# Editing a nanobody against a YgiT-type zinc finger protein

The target was a bacterial YgiT-type zinc finger domain-containing protein, or possibly one domain of it.

Target sequence: MKITKSHNLCPLCGGTKKKGKTIFAVDLGFGVVVVREVPATVCSQCGADWIGDSVAKKLEKIVEEARKRHNLVEVMSLSK

The binder began as this 121-residue nanobody: QVQLQESGGGLVQAGGSLRLSCAASRSIDSIFAMNWYRQPPGMQRELVATILNDGKIYYADSVKGRFTISRDRARNTVYLQMNSLKPEDTGVYYCNALEIDRVYPELYEYWGQGTQVTVSS

The target site combined strand residues, including hydrophobic V32, V34 and V73 and charged D27 and R36, with loops around I23, F30 and C46. Numbering runs sequentially along each chain rather than by an antibody scheme. All structures and outcomes here were computed, and would need experiments to confirm them.

Each candidate was made from, and compared with, the best design so far, called the baseline.

## E106F

The binder's E106, in CDR3, formed a salt bridge with target R36. The predicted verdict on E106F was much worse binding. The candidate could not be placed reliably on the target, perhaps because phenylalanine has no charge to pair with arginine.

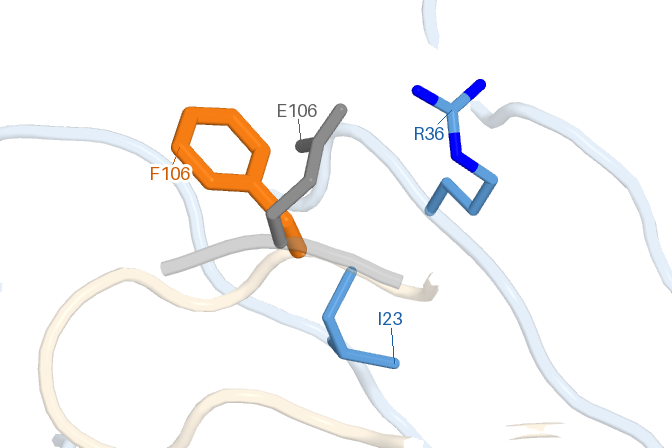
E106F laid onto the baseline pose near target I23 and R36, with the old side chain gray, the new one orange and target residues blue. Only one of the repeated predictions is pictured each time, with dashes for its possible hydrogen bonds; a bond that most other predictions lack is treated as absent in the text.

## L107M

Next along the binder, L107 rested against target V34 and R36. Given L107M, binding was expected to be greatly diminished. No dependable pose emerged, but flexible methionine may have fitted less snugly than branched leucine.

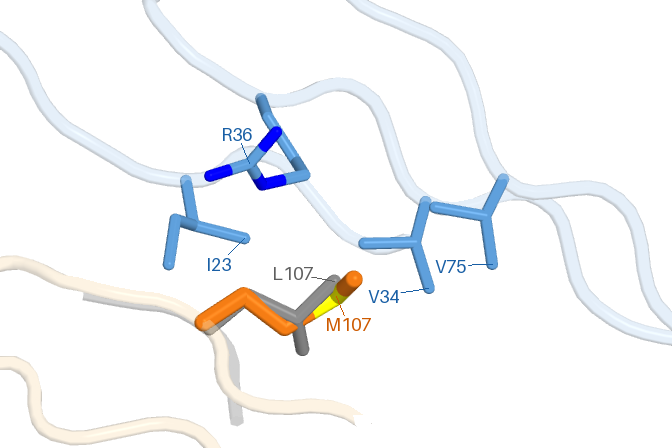
L107M beside target V34, R36 and V75.

## Y58W

In CDR2, Y58 hydrogen-bonded to target D27 and lay against G29, F30 and G31. The Y58W variant performed far worse than the baseline in the prediction. Its placement was uncertain; tryptophan is bulkier and lacks the hydroxyl that probably suited D27.

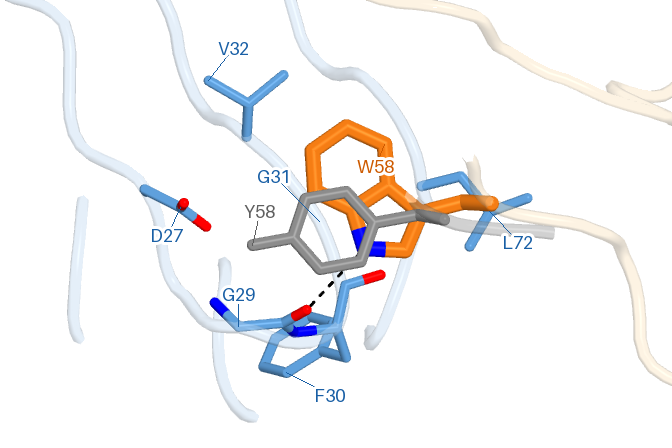
Y58W with target D27, G29, F30 and G31.

## Y58V

Valine took the place of the same binder tyrosine, beside target D27 and the glycine-rich loop. Relative to the baseline, Y58V greatly weakened the modelled association. No reliable complex formed, and valine presumably supplied neither the hydrogen bond nor a flat face for the loop.

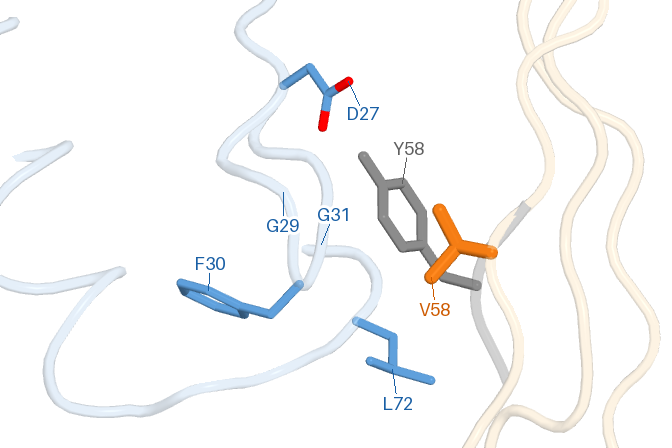
Y58V near target D27 and the G29 to G31 loop.

## K56R

CDR2's K56 made a salt bridge with target D27. K56R was predicted to be a large impairment. Although arginine kept the charge, the pose was unresolved, suggesting that side-chain shape mattered too.

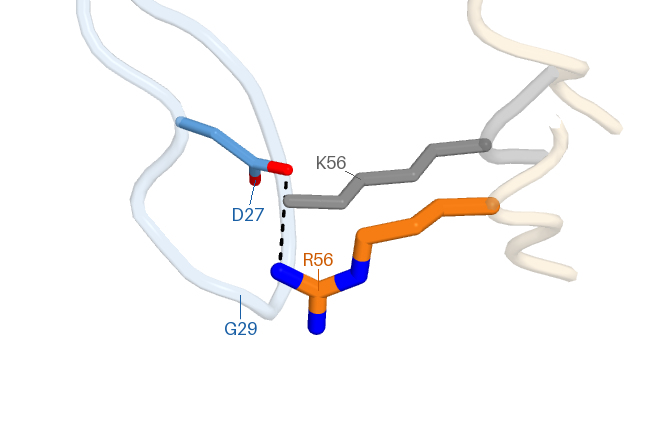
K56R beside target D27 and G29.

## Y58G

Y58G removed the binder side chain that met target D27 and G29 through G31. The candidate was computed to bind more loosely than the baseline. It had no trustworthy pose, plausibly for want of the ring and hydroxyl. The contacts did not explain why glycine cost less than valine or tryptophan.

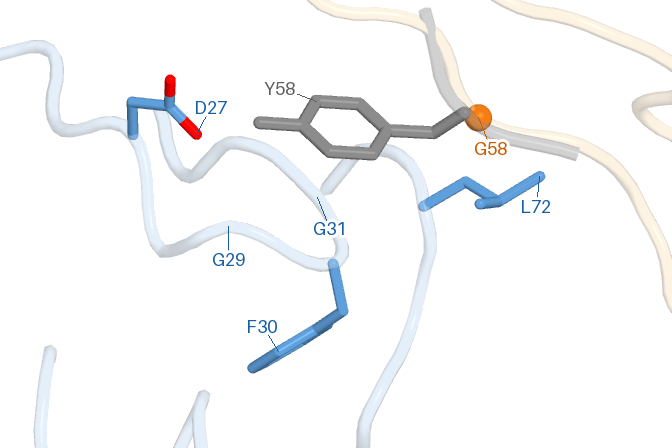
Y58G with target D27, F30 and L72.

## V103T

In CDR3, V103 touched target Q45 and C46. With V103T, the computed verdict was worsened binding. The new contacts were uncertain, but threonine is close to valine in shape, so this spot may prefer a methyl group to a hydroxyl.

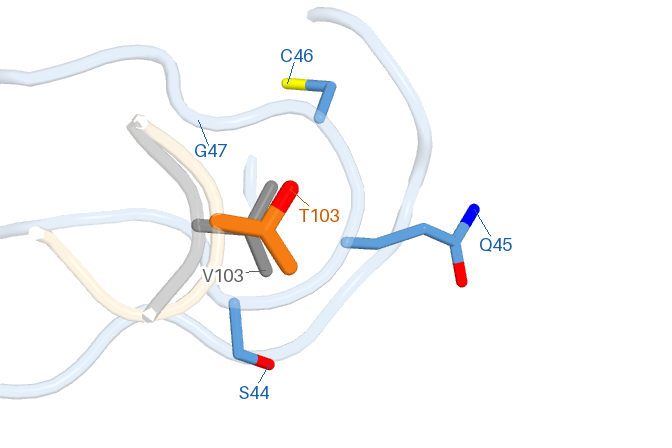
V103T beside target S44 through G47.

## I100M

CDR3's I100 made hydrophobic contact with target I23. Given I100M, the model expected much poorer binding. It found no convincing arrangement, possibly because the contact depended on isoleucine's stiffer, branched shape.

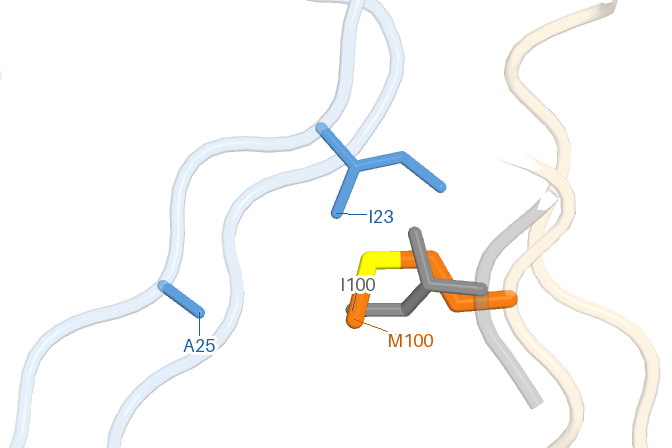
I100M near target I23 and A25.

## R102H

R102, also in CDR3, hydrogen-bonded to the backbone of target I23 and leaned on G47. The R102H variant was predicted to perform worse than the baseline. Its position was unsettled, and histidine was probably too short to make the same bond.

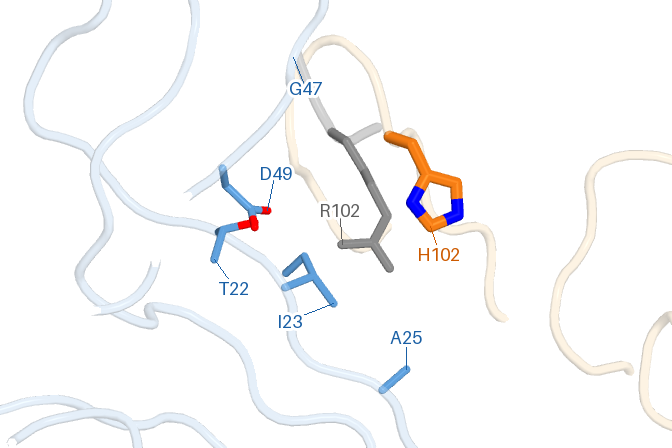
R102H with target I23, G47 and D49.

## Y59L

Y59, in CDR2, only grazed target L72. Relative to the baseline, Y59L strengthened the predicted association. Leucine made similarly faint contact with L72, so the contacts did not explain the gain. The edit was carried forward into a new baseline.

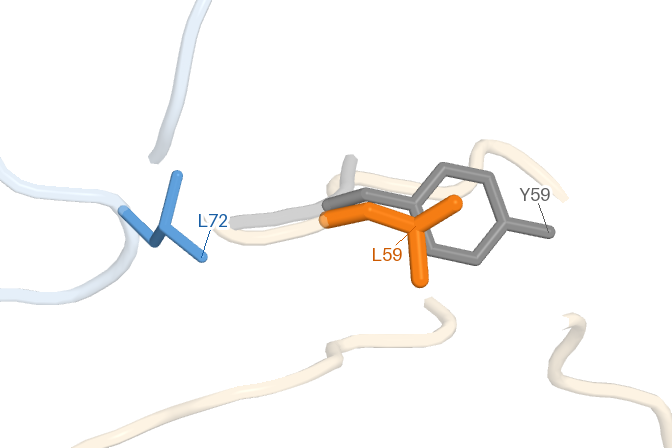
Y59L near target L72.

## V103Y

V103Y put a large aromatic where the binder's valine had sat by target Q45 and C46. The prediction pointed to a severe impairment. No pose was dependable; the ring may have been too bulky to sit well against this loop.

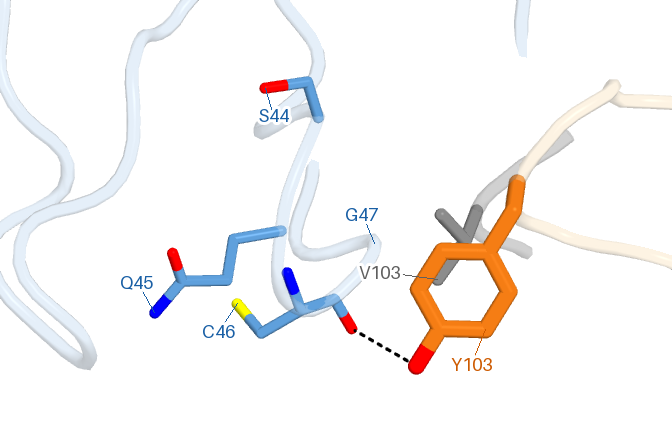
V103Y beside target S44, Q45, C46 and G47.

## R102Y

Tyrosine replaced binder R102, the hydrogen-bond partner of the target's I23 backbone. This candidate was modelled as a far looser binder than the baseline. Its contacts could not be assigned, but a rigid ring probably could not reproduce arginine's bonding geometry.

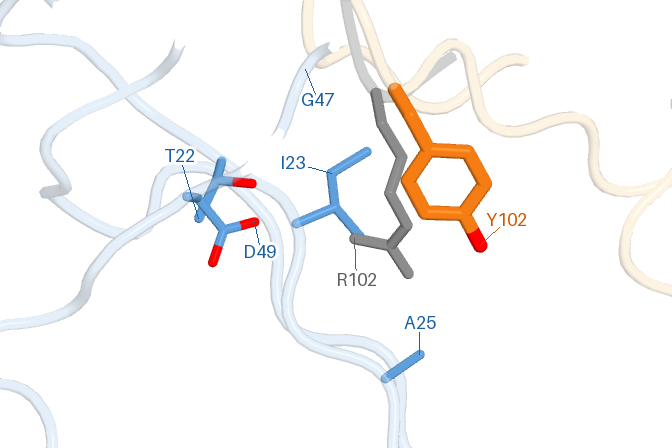
R102Y among target T22, I23 and D49.

## L107W

In this baseline, binder L107 nestled against target V34, R36 and V75. The modelled verdict on L107W was sharply worsened binding. The pose was doubtful, and together with the methionine result this suggested a space suited to leucine's size and shape.

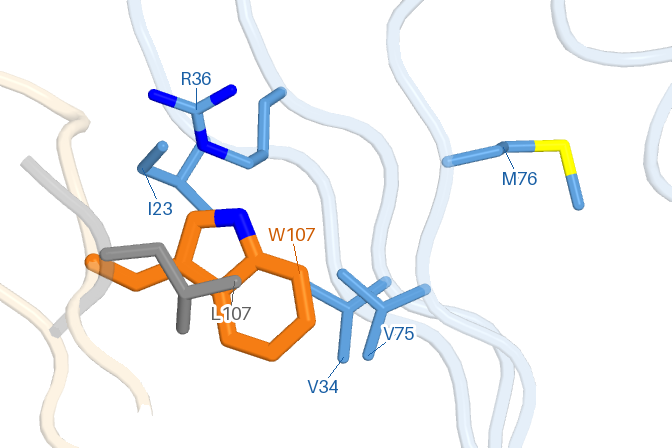
L107W laid onto the baseline pose near target V34, R36 and V75.

## E106W

E106W replaced the binder glutamate that paired with target R36. Binding was expected to fall steeply. As with phenylalanine, there was no reliable placement, and trading a charge for a bulky aromatic was the likely cost.

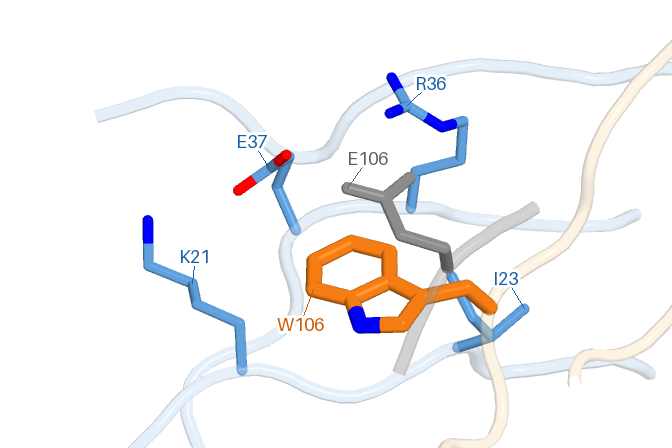
E106W laid onto the baseline pose near target K21, R36 and E37.

## R102N

R102N shortened the binder side chain that reached the backbone of target I23. In the prediction, it fared far worse than the baseline, with no clear pose. Asparagine can donate hydrogen bonds, so the three replacements at this position suggested a need for arginine's reach, its charge or both.

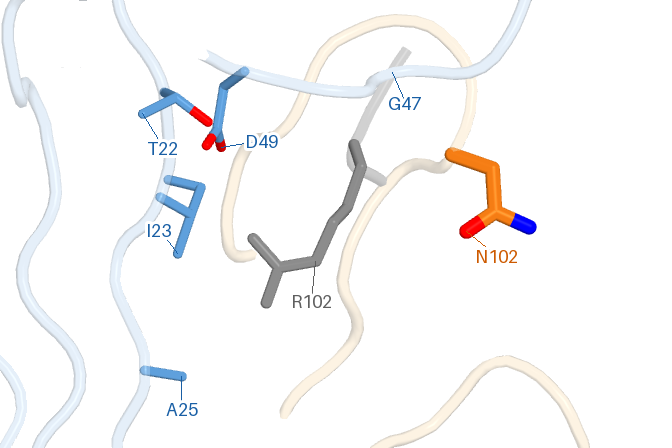
R102N laid onto the baseline pose near target I23, G47 and D49.

## A33L

In CDR1, A33 had no consistent contact with the target. Relative to the baseline, A33L greatly strengthened the computed association.

The leucine packed against target V32 and V73, probably filling hydrophobic space that alanine could not reach. Elsewhere, binder L52 gained contact with target D27, and binder R102 regained target G47. Binder D54 also came close to target D27 again, a potentially unfavorable meeting of negative charges. A33L joined Y59L in the baseline.

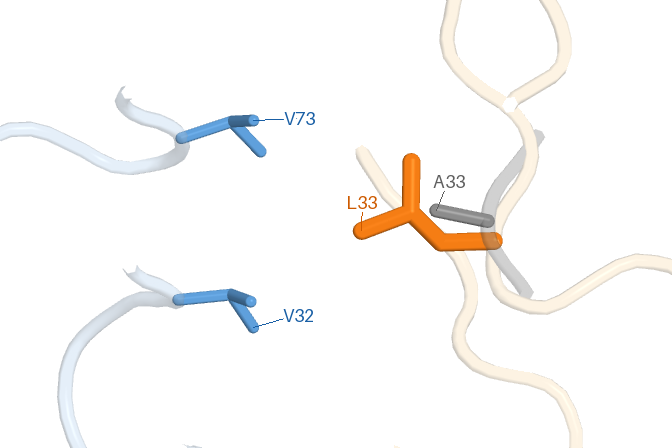
A33L with target V32 and V73.

## L98V

CDR3's L98 only brushed target V73 and V75. L98V came out as a large predicted impairment, without a dependable pose. Such light contacts did not explain the loss, though leucine may have helped support the shape of CDR3.

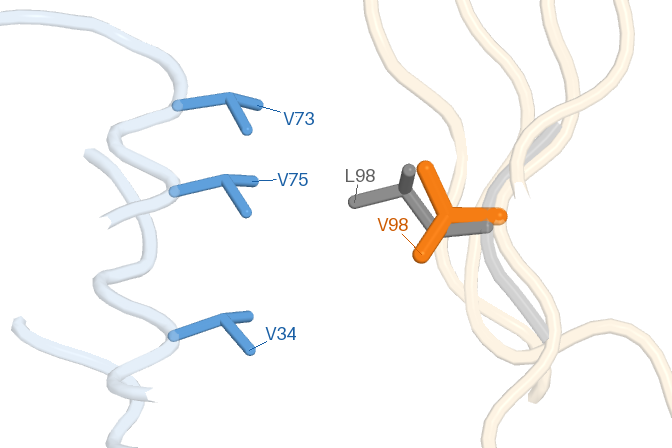
L98V near target V34, V73 and V75.

## Y104N

Y104, in CDR3, made no lasting contact with the target. The Y104N candidate was predicted to bind more tightly than the baseline.

Asparagine made no steady contact either, but binder P105 gained contact with target T22, while binder V103 lost contact with target S44. The benefit may therefore have come indirectly, from a shift in the loop. The edit was kept in the baseline.

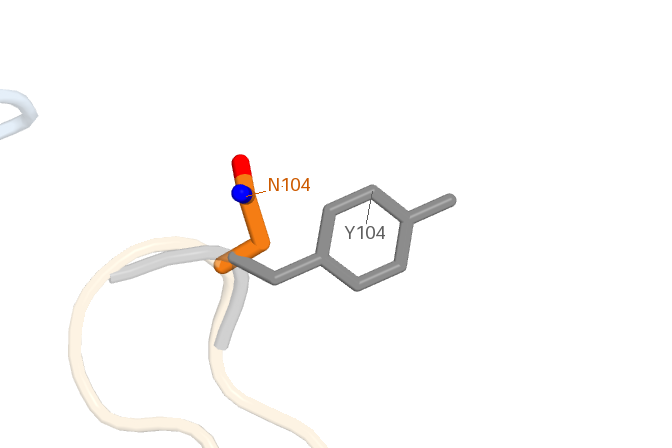
Y104N, with no target residue close enough to be drawn.

## V103Y alongside A33L/Y59L/Y104N

V103Y was tried on the updated baseline, where the binder's valine touched target C46. The predicted verdict was much worse binding, and the edit was dropped. Tyrosine lay against target Q45 and C46, but binder R102 lost its contact with target G47. Making room for the ring may have disturbed its neighbor.

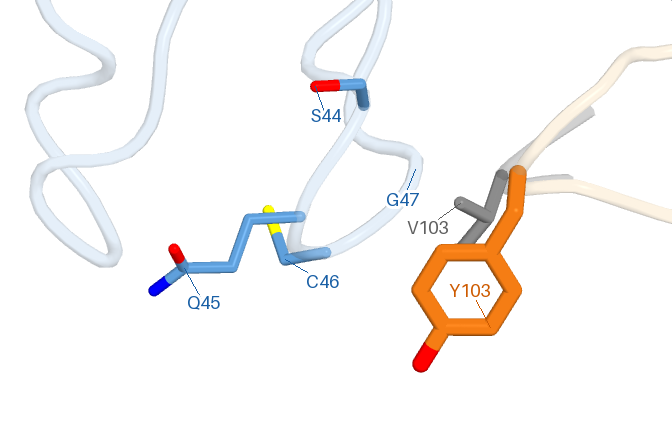
V103Y with target S44 through G47.

## The resulting design: A33L/Y59L/Y104N

The best design overall carried A33L/Y59L/Y104N. It was predicted to bind far better than the starting nanobody, and its interface was modelled with confidence.

Final sequence: QVQLQESGGGLVQAGGSLRLSCAASRSIDSIFLMNWYRQPPGMQRELVATILNDGKIYLADSVKGRFTISRDRARNTVYLQMNSLKPEDTGVYYCNALEIDRVNPELYEYWGQGTQVTVSS

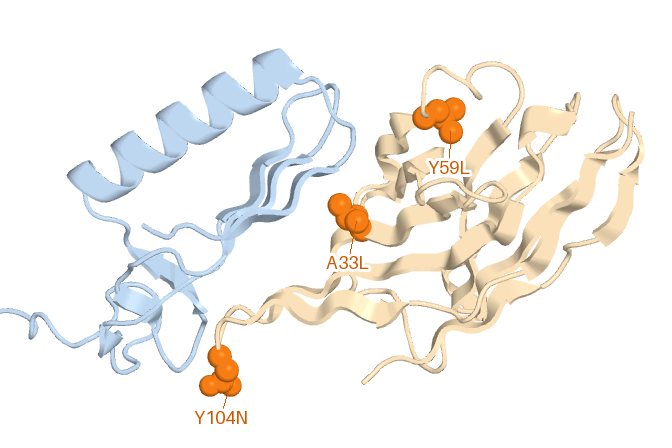
The whole final complex, with the target pale blue, the binder pale orange and the side chains changed by A33L/Y59L/Y104N as orange spheres.

## What this target wants from a binder

The predictions favored hydrophobic cover for the target's strands. Binder F32 lay over target A25, V32 and V34, while binder L47 and T50 met target V73. The largest gain came from extending this cover with leucine at binder position 33, which still touched target V32 in the final model.

Around that patch, they favored specific polar partners: binder K56 and Y58 for target D27, and binder R102 for the backbone of target I23. Glutamate was preferred to aromatics at binder position 106, although its salt bridge was not among the final contacts. CDR3 did best with the branched aliphatic residues L98, I100, V103 and L107, and its P105 rested on target K21, T22 and V42.

The predictions argued against adding bulky aromatics at CDR3's contact positions, and even against mild swaps such as K56R, V103T or L107M. They favored keeping established contacts and editing beside them, as at binder positions 33, 59 and 104, although L98V showed that light contact alone did not make a position safe to change.